Substitutions in a minibinder against a DUF1795 domain-containing protein

The target was a DUF1795 domain-containing protein, possibly a single domain of it.

Target sequence: MVFEKSWGLFIRIRTNLSLLSAFMAAICVSFPAYGMEDQVTGLKIDLSSDFIVKPDSTKSPTYDVLFGIDPASGQPPHVGTSKYLCGVTFRAAPQNAGFTQDQINEMIRGEEWNLQARKTLSANLTLETANAFHIDGINGVEFTGIPKVGPDHENVRLMMSMLETPKGRTTVVCTATKASFDGVMPMFHTIRDGVSPPR

Starting binder sequence: MKLATILYYLAFGEKNIQVSIEFIDENKMKIVVKEVFFALDEDGKLKKMVRYEYYDATYDEEKGELNSDLLKSEEYDSDDDDDD

Folding the sequences together gives this model.
Amino acid sequence: MVFEKSWGLFIRIRTNLSLLSAFMAAICVSFPAYGMEDQVTGLKIDLSSDFIVKPDSTKSPTYDVLFGIDPASGQPPHVGTSKYLCGVTFRAAPQNAGFTQDQINEMIRGEEWNLQARKTLSANLTLETANAFHIDGINGVEFTGIPKVGPDHENVRLMMSMLETPKGRTTVVCTATKASFDGVMPMFHTIRDGVSPPR
Amino acid sequence: MKLATILYYLAFGEKNIQVSIEFIDENKMKIVVKEVFFALDEDGKLKKMVRYEYYDATYDEEKGELNSDLLKSEEYDSDDDDDD
Repeated sequence: MVFEKSWGLFIRIRTNLSLLSAFMAAICVSFPAYGMEDQVTGLKIDLSSDFIVKPDSTKSPTYDVLFGIDPASGQPPHVGTSKYLCGVTFRAAPQNAGFTQDQINEMIRGEEWNLQARKTLSANLTLETANAFHIDGINGVEFTGIPKVGPDHENVRLMMSMLETPKGRTTVVCTATKASFDGVMPMFHTIRDGVSPPR
Repeated sequence: MKLATILYYLAFGEKNIQVSIEFIDENKMKIVVKEVFFALDEDGKLKKMVRYEYYDATYDEEKGELNSDLLKSEEYDSDDDDDD
């Protein structure tokens, strides 16, 4: 079993006694829950204790950071060989640094961006819906579909929500069975809406 | 098994990324990552680009980690050939 403090925060404070005194009093009485944040990229997941958020150090060329997310209740169960109910990834995108967030928000609502996204996703998914959403100044697009490959793929539905910022791309992917998908979408939206992309 | 796990993790990837894997042996592979992205040209207009990244990768079974090294990166204007 991996010890959960893979992202443990080591605090060594250079002295400012007045700030230290106030801060120490709060810390000593309660140990505040530190939001699940990747310290290198700034990707942050802020969800209630109804969910378990785990940093995952499995490396891949397709992302820089991965968080796995499961409901604390254990329901719904994982689908196929998935390690988590949902995954949240971030990948730095140097090309995005040339845009402001307003320009990115306009681009992600534009026809060319959405046609390309559909073209790329359709290689591996039979797409069913695409819906706009918005989180705290960042426009996103949510796709749903059925994977074309993988174990038992015909019985799997995916929600894939995408957000872009000047720092890069953040993606939320959740899986369920076809039978349960519509019923669990509110939970998937709760997870999606708890994501704070690097800005 | 291991291959299926890797492919399943790639399904968590970015919307504009396609991944090709060629296994050299059980735990060694060559990976090509194709990304279609948008950038601004000199006039501030959107230009569609494609990037290919070439990796050598080794799966470390003991740690459950994929260790990859970027060997080469190429960028092209994807509007040149009207390719899919």

All structures and outcomes described here were computational predictions, not laboratory measurements.

With E35A+R51V, the modelled interface deteriorated sharply relative to the starting design, the first baseline. Binder Glu35 (strand 2) and Arg51 (strand 3) had both hydrogen-bonded to target Gln95, and Glu35 had formed a salt bridge with target Arg169. Alanine and valine could supply neither interaction, which may explain why the binder was no longer placed with confidence.

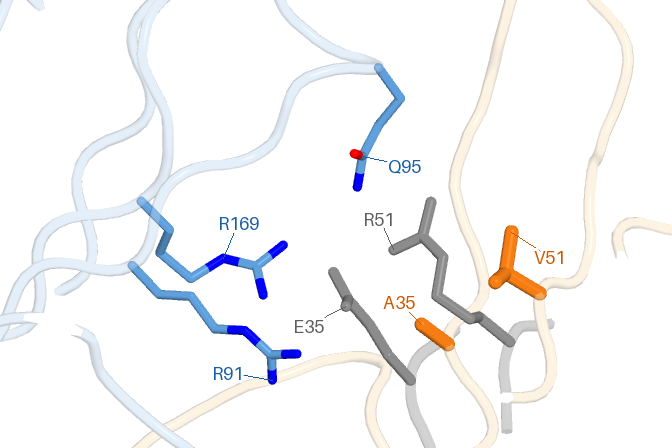
E35A+R51V near target Arg91, Gln95 and Arg169, with old side chains gray, new ones orange and target residues blue. These views use one predicted model apiece and draw its polar contacts as dashes; a bond that most other predictions lack is treated as absent in the text.

F38N ranked worse than the baseline. Binder Phe38, on strand 2, had rested against target Met107, Glu112, Trp113 and Gln116. With asparagine the pose became uncertain, probably because a small polar side chain could not cover this helical surface.

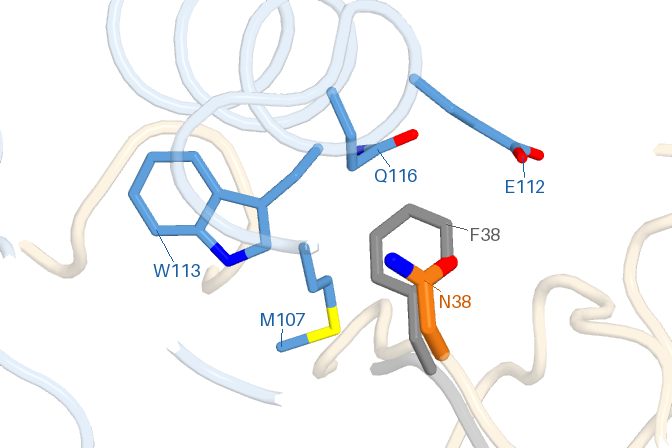
F38N laid onto the earlier pose, with target Met107, Glu112, Trp113 and Gln116.

Y55W was predicted to bind much more tightly and became the baseline. On binder strand 3, tryptophan lay against target Pro61, as tyrosine had. Elsewhere, binder Tyr8 reached target Lys83, binder Tyr9 gained hydrogen bonds to target Asp56 and Ser60, and binder Val33 left Pro61. The broader ring may have suited the proline better and helped seat helix 1.

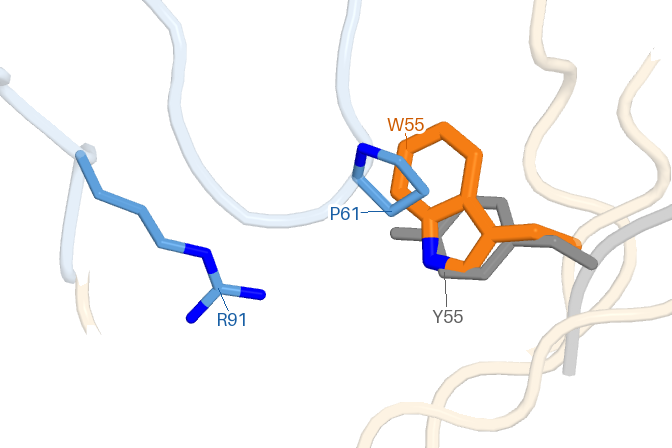
Y55W with target Pro61 and Arg91.

Y9H was expected to hurt. In helix 1, binder Tyr9 had hydrogen-bonded to target Asp56 and Lys83 and contacted Thr58 and Leu66, while its backbone bonded to Ser60 and Thr62. Histidine retained only the Thr58 contact and the Ser60 bond, perhaps because of its shorter reach in this pose. Binder Phe12 also lost touch with target Leu66.

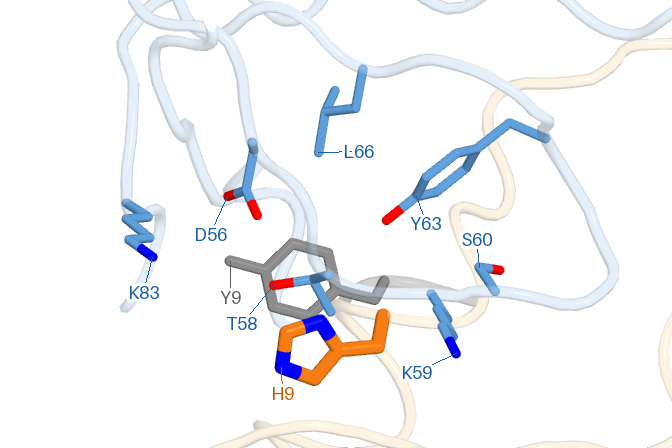
Y9H among target Asp56, Thr58, Ser60, Leu66 and Lys83.

L66Y+D84W ranked far worse. Binder position 66, on strand 4, only grazed target Lys59 before and after, and the binder's terminal position 84 never made a stable contact. Nevertheless the pose shifted: binder Tyr8 left target Ser82 and Lys83 for Val149 and Gly150, and binder Tyr9 exchanged its bond to target Asp56 for one to the Pro151 backbone. The substituted residues' own contacts did not explain this movement.

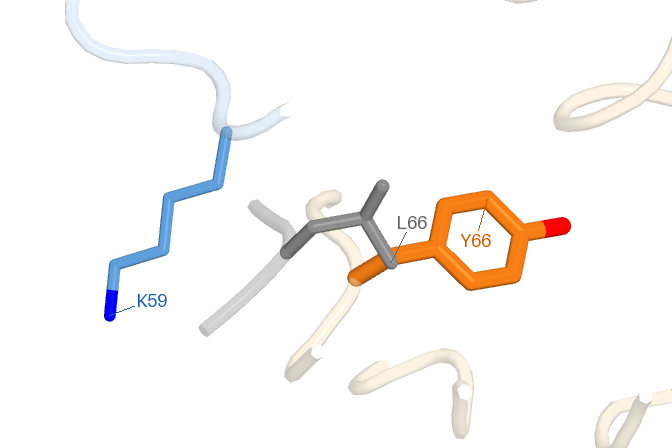
L66Y near target Lys59.

For Y9H+E14L+E53Q, binding was predicted to be much weaker. Binder His9 bonded to target Tyr63 but lacked the tyrosine's other hydrogen bonds. In the following binder loop, Leu14 merely brushed target Leu121 and Met160, as Glu14 had brushed Thr120. On strand 3, binder Gln53 reduced a salt bridge with target Arg91 to a neutral hydrogen bond. The lost charge plausibly added to the cost of Y9H, although it was not tested alone.

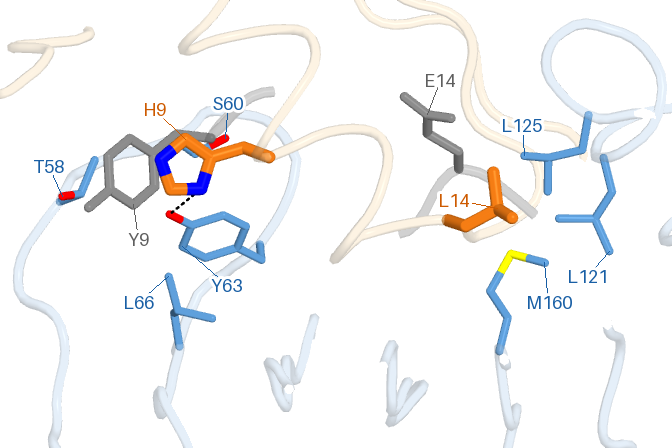
Y9H and E14L with target Thr58, Tyr63, Leu121 and Met160.

E35Q made the modelled interface deteriorate severely, leaving no reliable pose. In this baseline, binder Glu35 formed a salt bridge with target Arg91. Because glutamine has nearly the same shape but is neutral, the result suggested that the negative charge itself mattered, consistent with the earlier design containing Ala35.

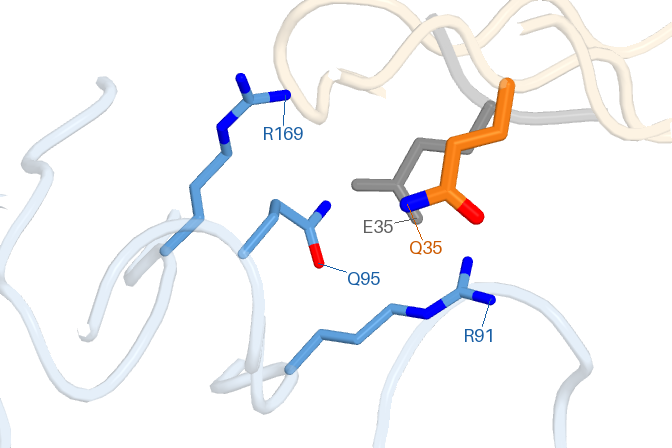
E35Q near target Arg91, Gln95 and Arg169.

F38W also ranked far worse. The fit of binder Phe38 against target Met107, Glu112, Trp113 and Gln116 gave way to an uncertain placement of the binder. With both a smaller polar residue and a larger aromatic one disfavored, this site appeared to select for the size and shape of phenylalanine.

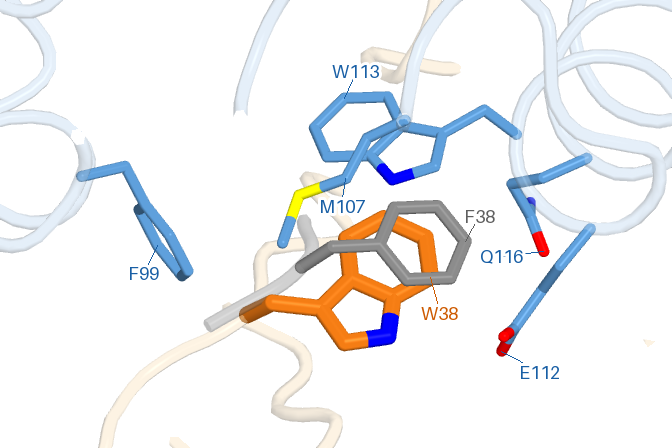
F38W with target Phe99, Met107, Glu112, Trp113 and Gln116.

Y9H+F12M+E14A improved the modelled interface and was carried forward. Binder His9 gave up the bonds to target Asp56 and Lys83, but bonded to Tyr63 and kept both backbone bonds, to Ser60 and Thr62. Binder Met12 preserved the phenylalanine's contacts with target Tyr63, Gly87 and Val173, lost Leu66, and moved its backbone bond from Thr62 to Thr89. Binder Ala14 touched the target only lightly, while the backbones of binder Leu10 and Gly13 gained bonds to target Thr62. Since Y9H alone had hurt, flexible Met12, small Ala14 or both may have let the end of helix 1 settle against this target loop.

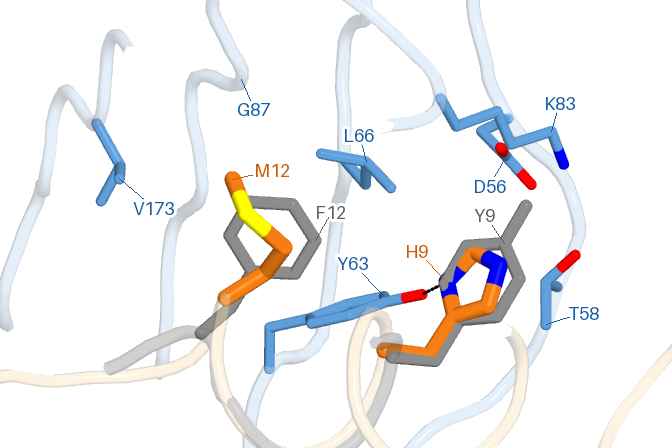
Y9H and F12M with target Asp56, Tyr63, Lys83, Gly87 and Val173.

K15V+G64D was predicted to bind more tightly and replaced the baseline. In the binder loop, Val15 met the same target residues as the lysine: Leu121, Met160, Met162 and Thr171. A compact, uncharged side chain plausibly suited this largely hydrophobic patch better. Binder position 64, on strand 4, had no lasting contact, but nearby binder Ser68 gained a bond to the target Lys59 backbone, so credit could not be given to either substitution alone.

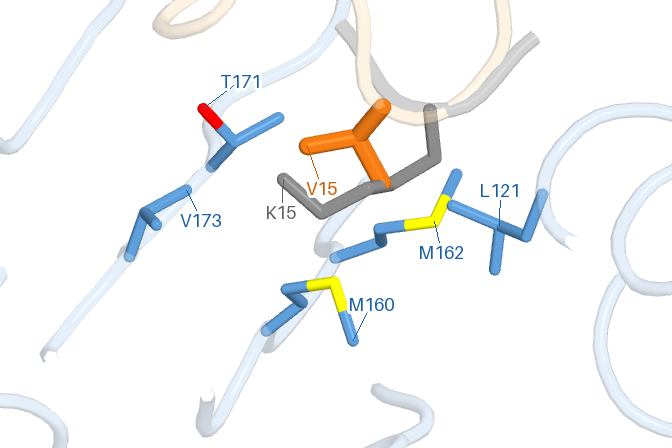
K15V with target Leu121, Met160, Met162, Thr171 and Val173.

The modelled interface deteriorated with H9I+V36D. Binder Ile9 stayed against target Thr58 but lost the histidine's side-chain bonds to Thr58 and Tyr63 and its backbone bond to Thr62. On strand 2, binder Asp36 added a hydrogen bond to target Gln116, which Val36 had simply touched. That gain apparently did not offset the losses around helix 1, though aspartate, a poor strand former, may have carried its own cost.

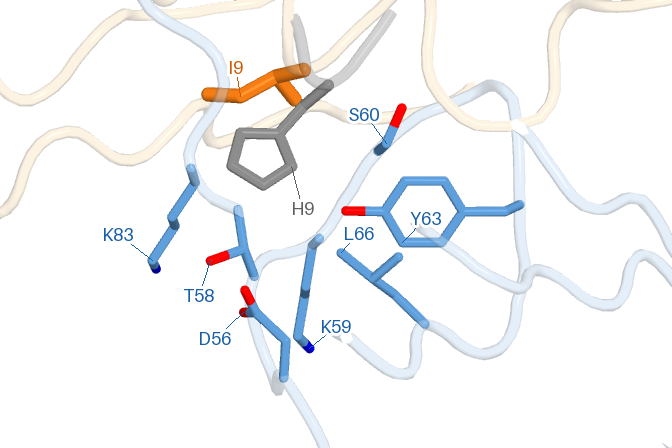
H9I among target Thr58, Ser60, Tyr63 and Lys83.

Y8W+E53R was predicted to bind more weakly. In helix 1, binder Trp8 kept the tyrosine's contacts with target Ser82, Lys83 and Tyr84 and added Leu66 and Thr81. Binder Arg53, however, put a positive charge beside target Arg91, where glutamate had formed a salt bridge. Repulsion was the likelier cause, and the effect of Trp8 alone remained unknown.

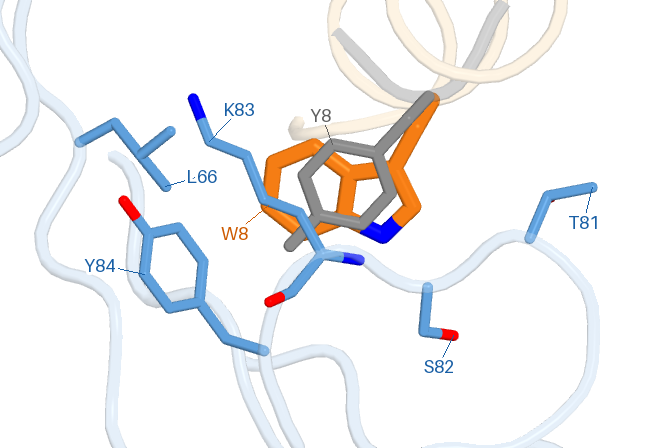
Y8W with target Leu66, Thr81, Ser82, Lys83 and Tyr84.

L10Y+L40Y+R51Y ranked far worse. In helix 1, binder Tyr10 lost the leucine's contact with target Pro61 and its backbone bond to Thr62. On strand 2, binder Tyr40 remained against target Phe99 and also reached Gln103, whereas binder Tyr51 lacked the arginine's bond to target Gln95. The pose shifted, taking binder Tyr8 off target Lys83 and binder Phe38 off target Gln116. One or more of the bulky rings probably fitted poorly.

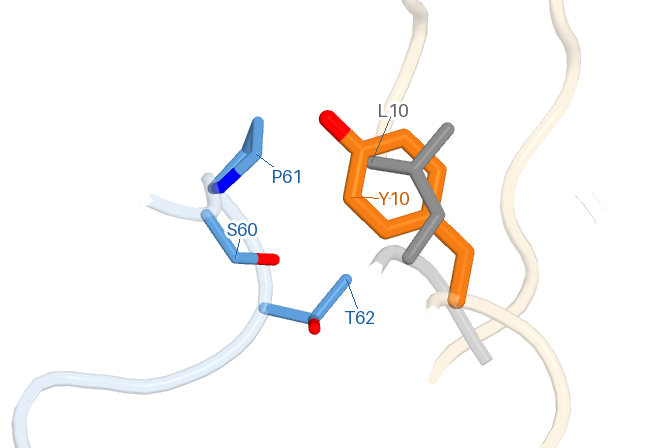
L10Y with target Ser60, Pro61 and Thr62.

N16G was expected to help and became the baseline. In the binder loop, Asn16 had pressed against target Ala117, Met162 and Arg169, whereas glycine only skimmed that area. A salt bridge between binder Glu35 and target Arg169 also disappeared, as did bonds from binder strand 4 to target Ser57 and Lys59. The contacts therefore did not explain the gain; glycine may have relieved crowding or backbone strain.

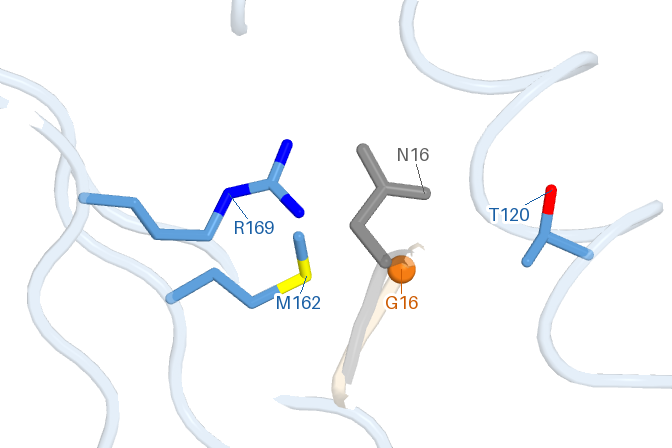
N16G near target Thr120, Met162 and Arg169, with the old binder laid onto the new pose.

E22D left the modelled interface essentially unchanged and was not adopted. Neither acidic residue at this position on binder strand 1 engaged the target consistently, so shortening the side chain probably mattered little.

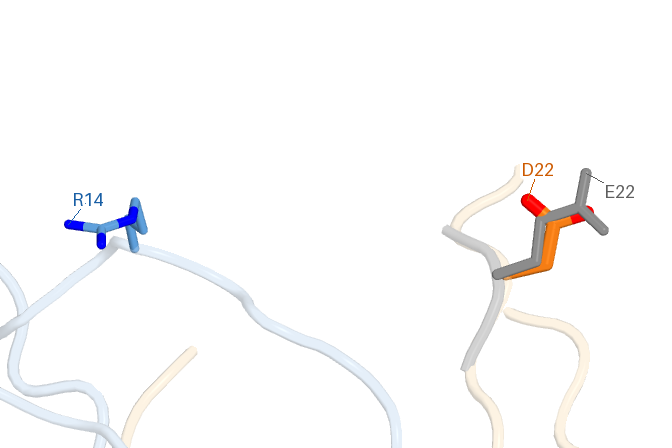
E22D with target Arg14.

A11Y ranked about level with the baseline, which was retained. In helix 1, binder Ala11 had no stable partner, and tyrosine made only glancing contact with target Asn124. Binder Ile17 gained a contact with target Arg91, without evident benefit.

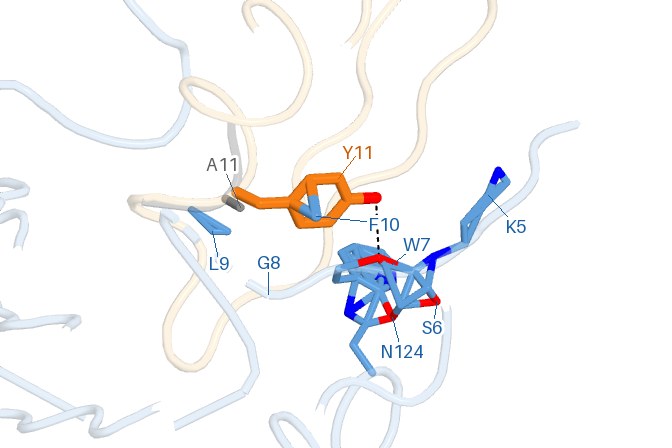
A11Y with target Trp7, Leu9, Phe10 and Asn124.

Q18N made no appreciable difference to predicted binding and was not kept. On strand 1, binder Gln18 had lightly touched target Thr120, and asparagine hydrogen-bonded to its backbone. Such a peripheral bond may have offered little over a bond to water.

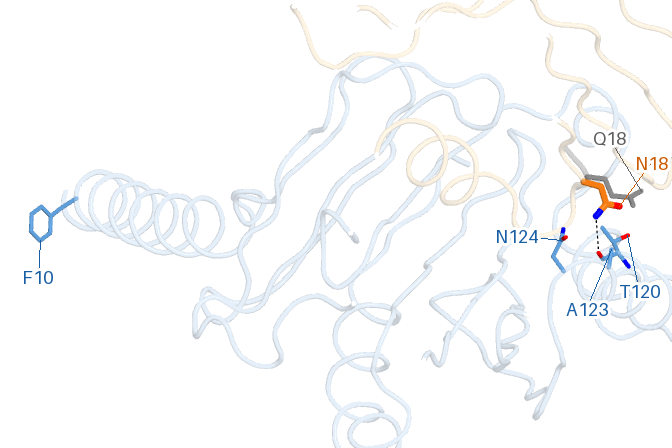
Q18N with target Phe10, Thr120, Ala123 and Asn124.

The best design carried Y9H+F12M+E14A+K15V+N16G+Y55W+G64D. It ranked far better than the start, and its interface was predicted with confidence.

Final binder sequence: MKLATILYHLAMGAVGIQVSIEFIDENKMKIVVKEVFFALDEDGKLKKMVRYEYWDATYDEEKDELNSDLLKSEEYDSDDDDDD

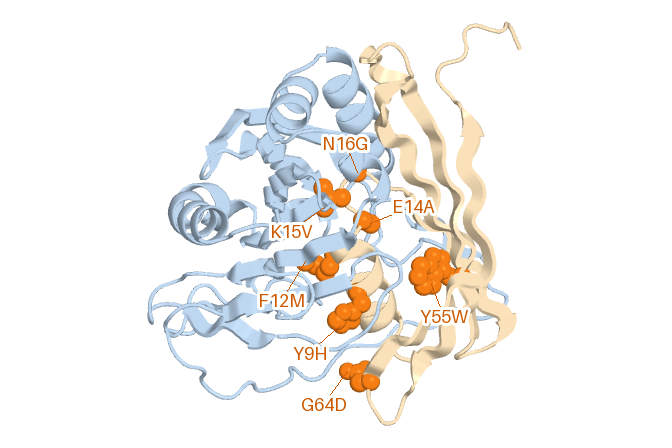
The final complex, with the target pale blue, the binder pale orange and side chains differing from the start as orange spheres.

Overall, the predictions favored a binder that held the target's Thr58–Tyr63 loop, with Trp55 and Leu10 against target Pro61 and backbone bonds from helix 1 to target Ser60 and Thr62. Binder position 9 appeared to need a hydrogen-bonding ring, with histidine favored only alongside Met12 and Ala14. Binder Tyr8 covered target Ser82 to Tyr84, and Met12 covered target Gly87 and Val173. The following binder loop fared best with small residues: Val15 on the patch around target Met160 and Met162, and glycine at 16.

On the binder's sheet, the predictions favored phenylalanine at 38 against target Met107 and Trp113, and glutamates at 35 and 53 opposite target Arg91. The best design also kept Leu40 and Leu46 against target Phe99, and Arg51 bonded to target Gln95 despite lying near Arg91. The predictions argued against neutralizing or reversing either glutamate, resizing Phe38, or adding several bulky aromatics at once, while the substitutions tried at binder positions 11, 18 and 22 offered no clear gain.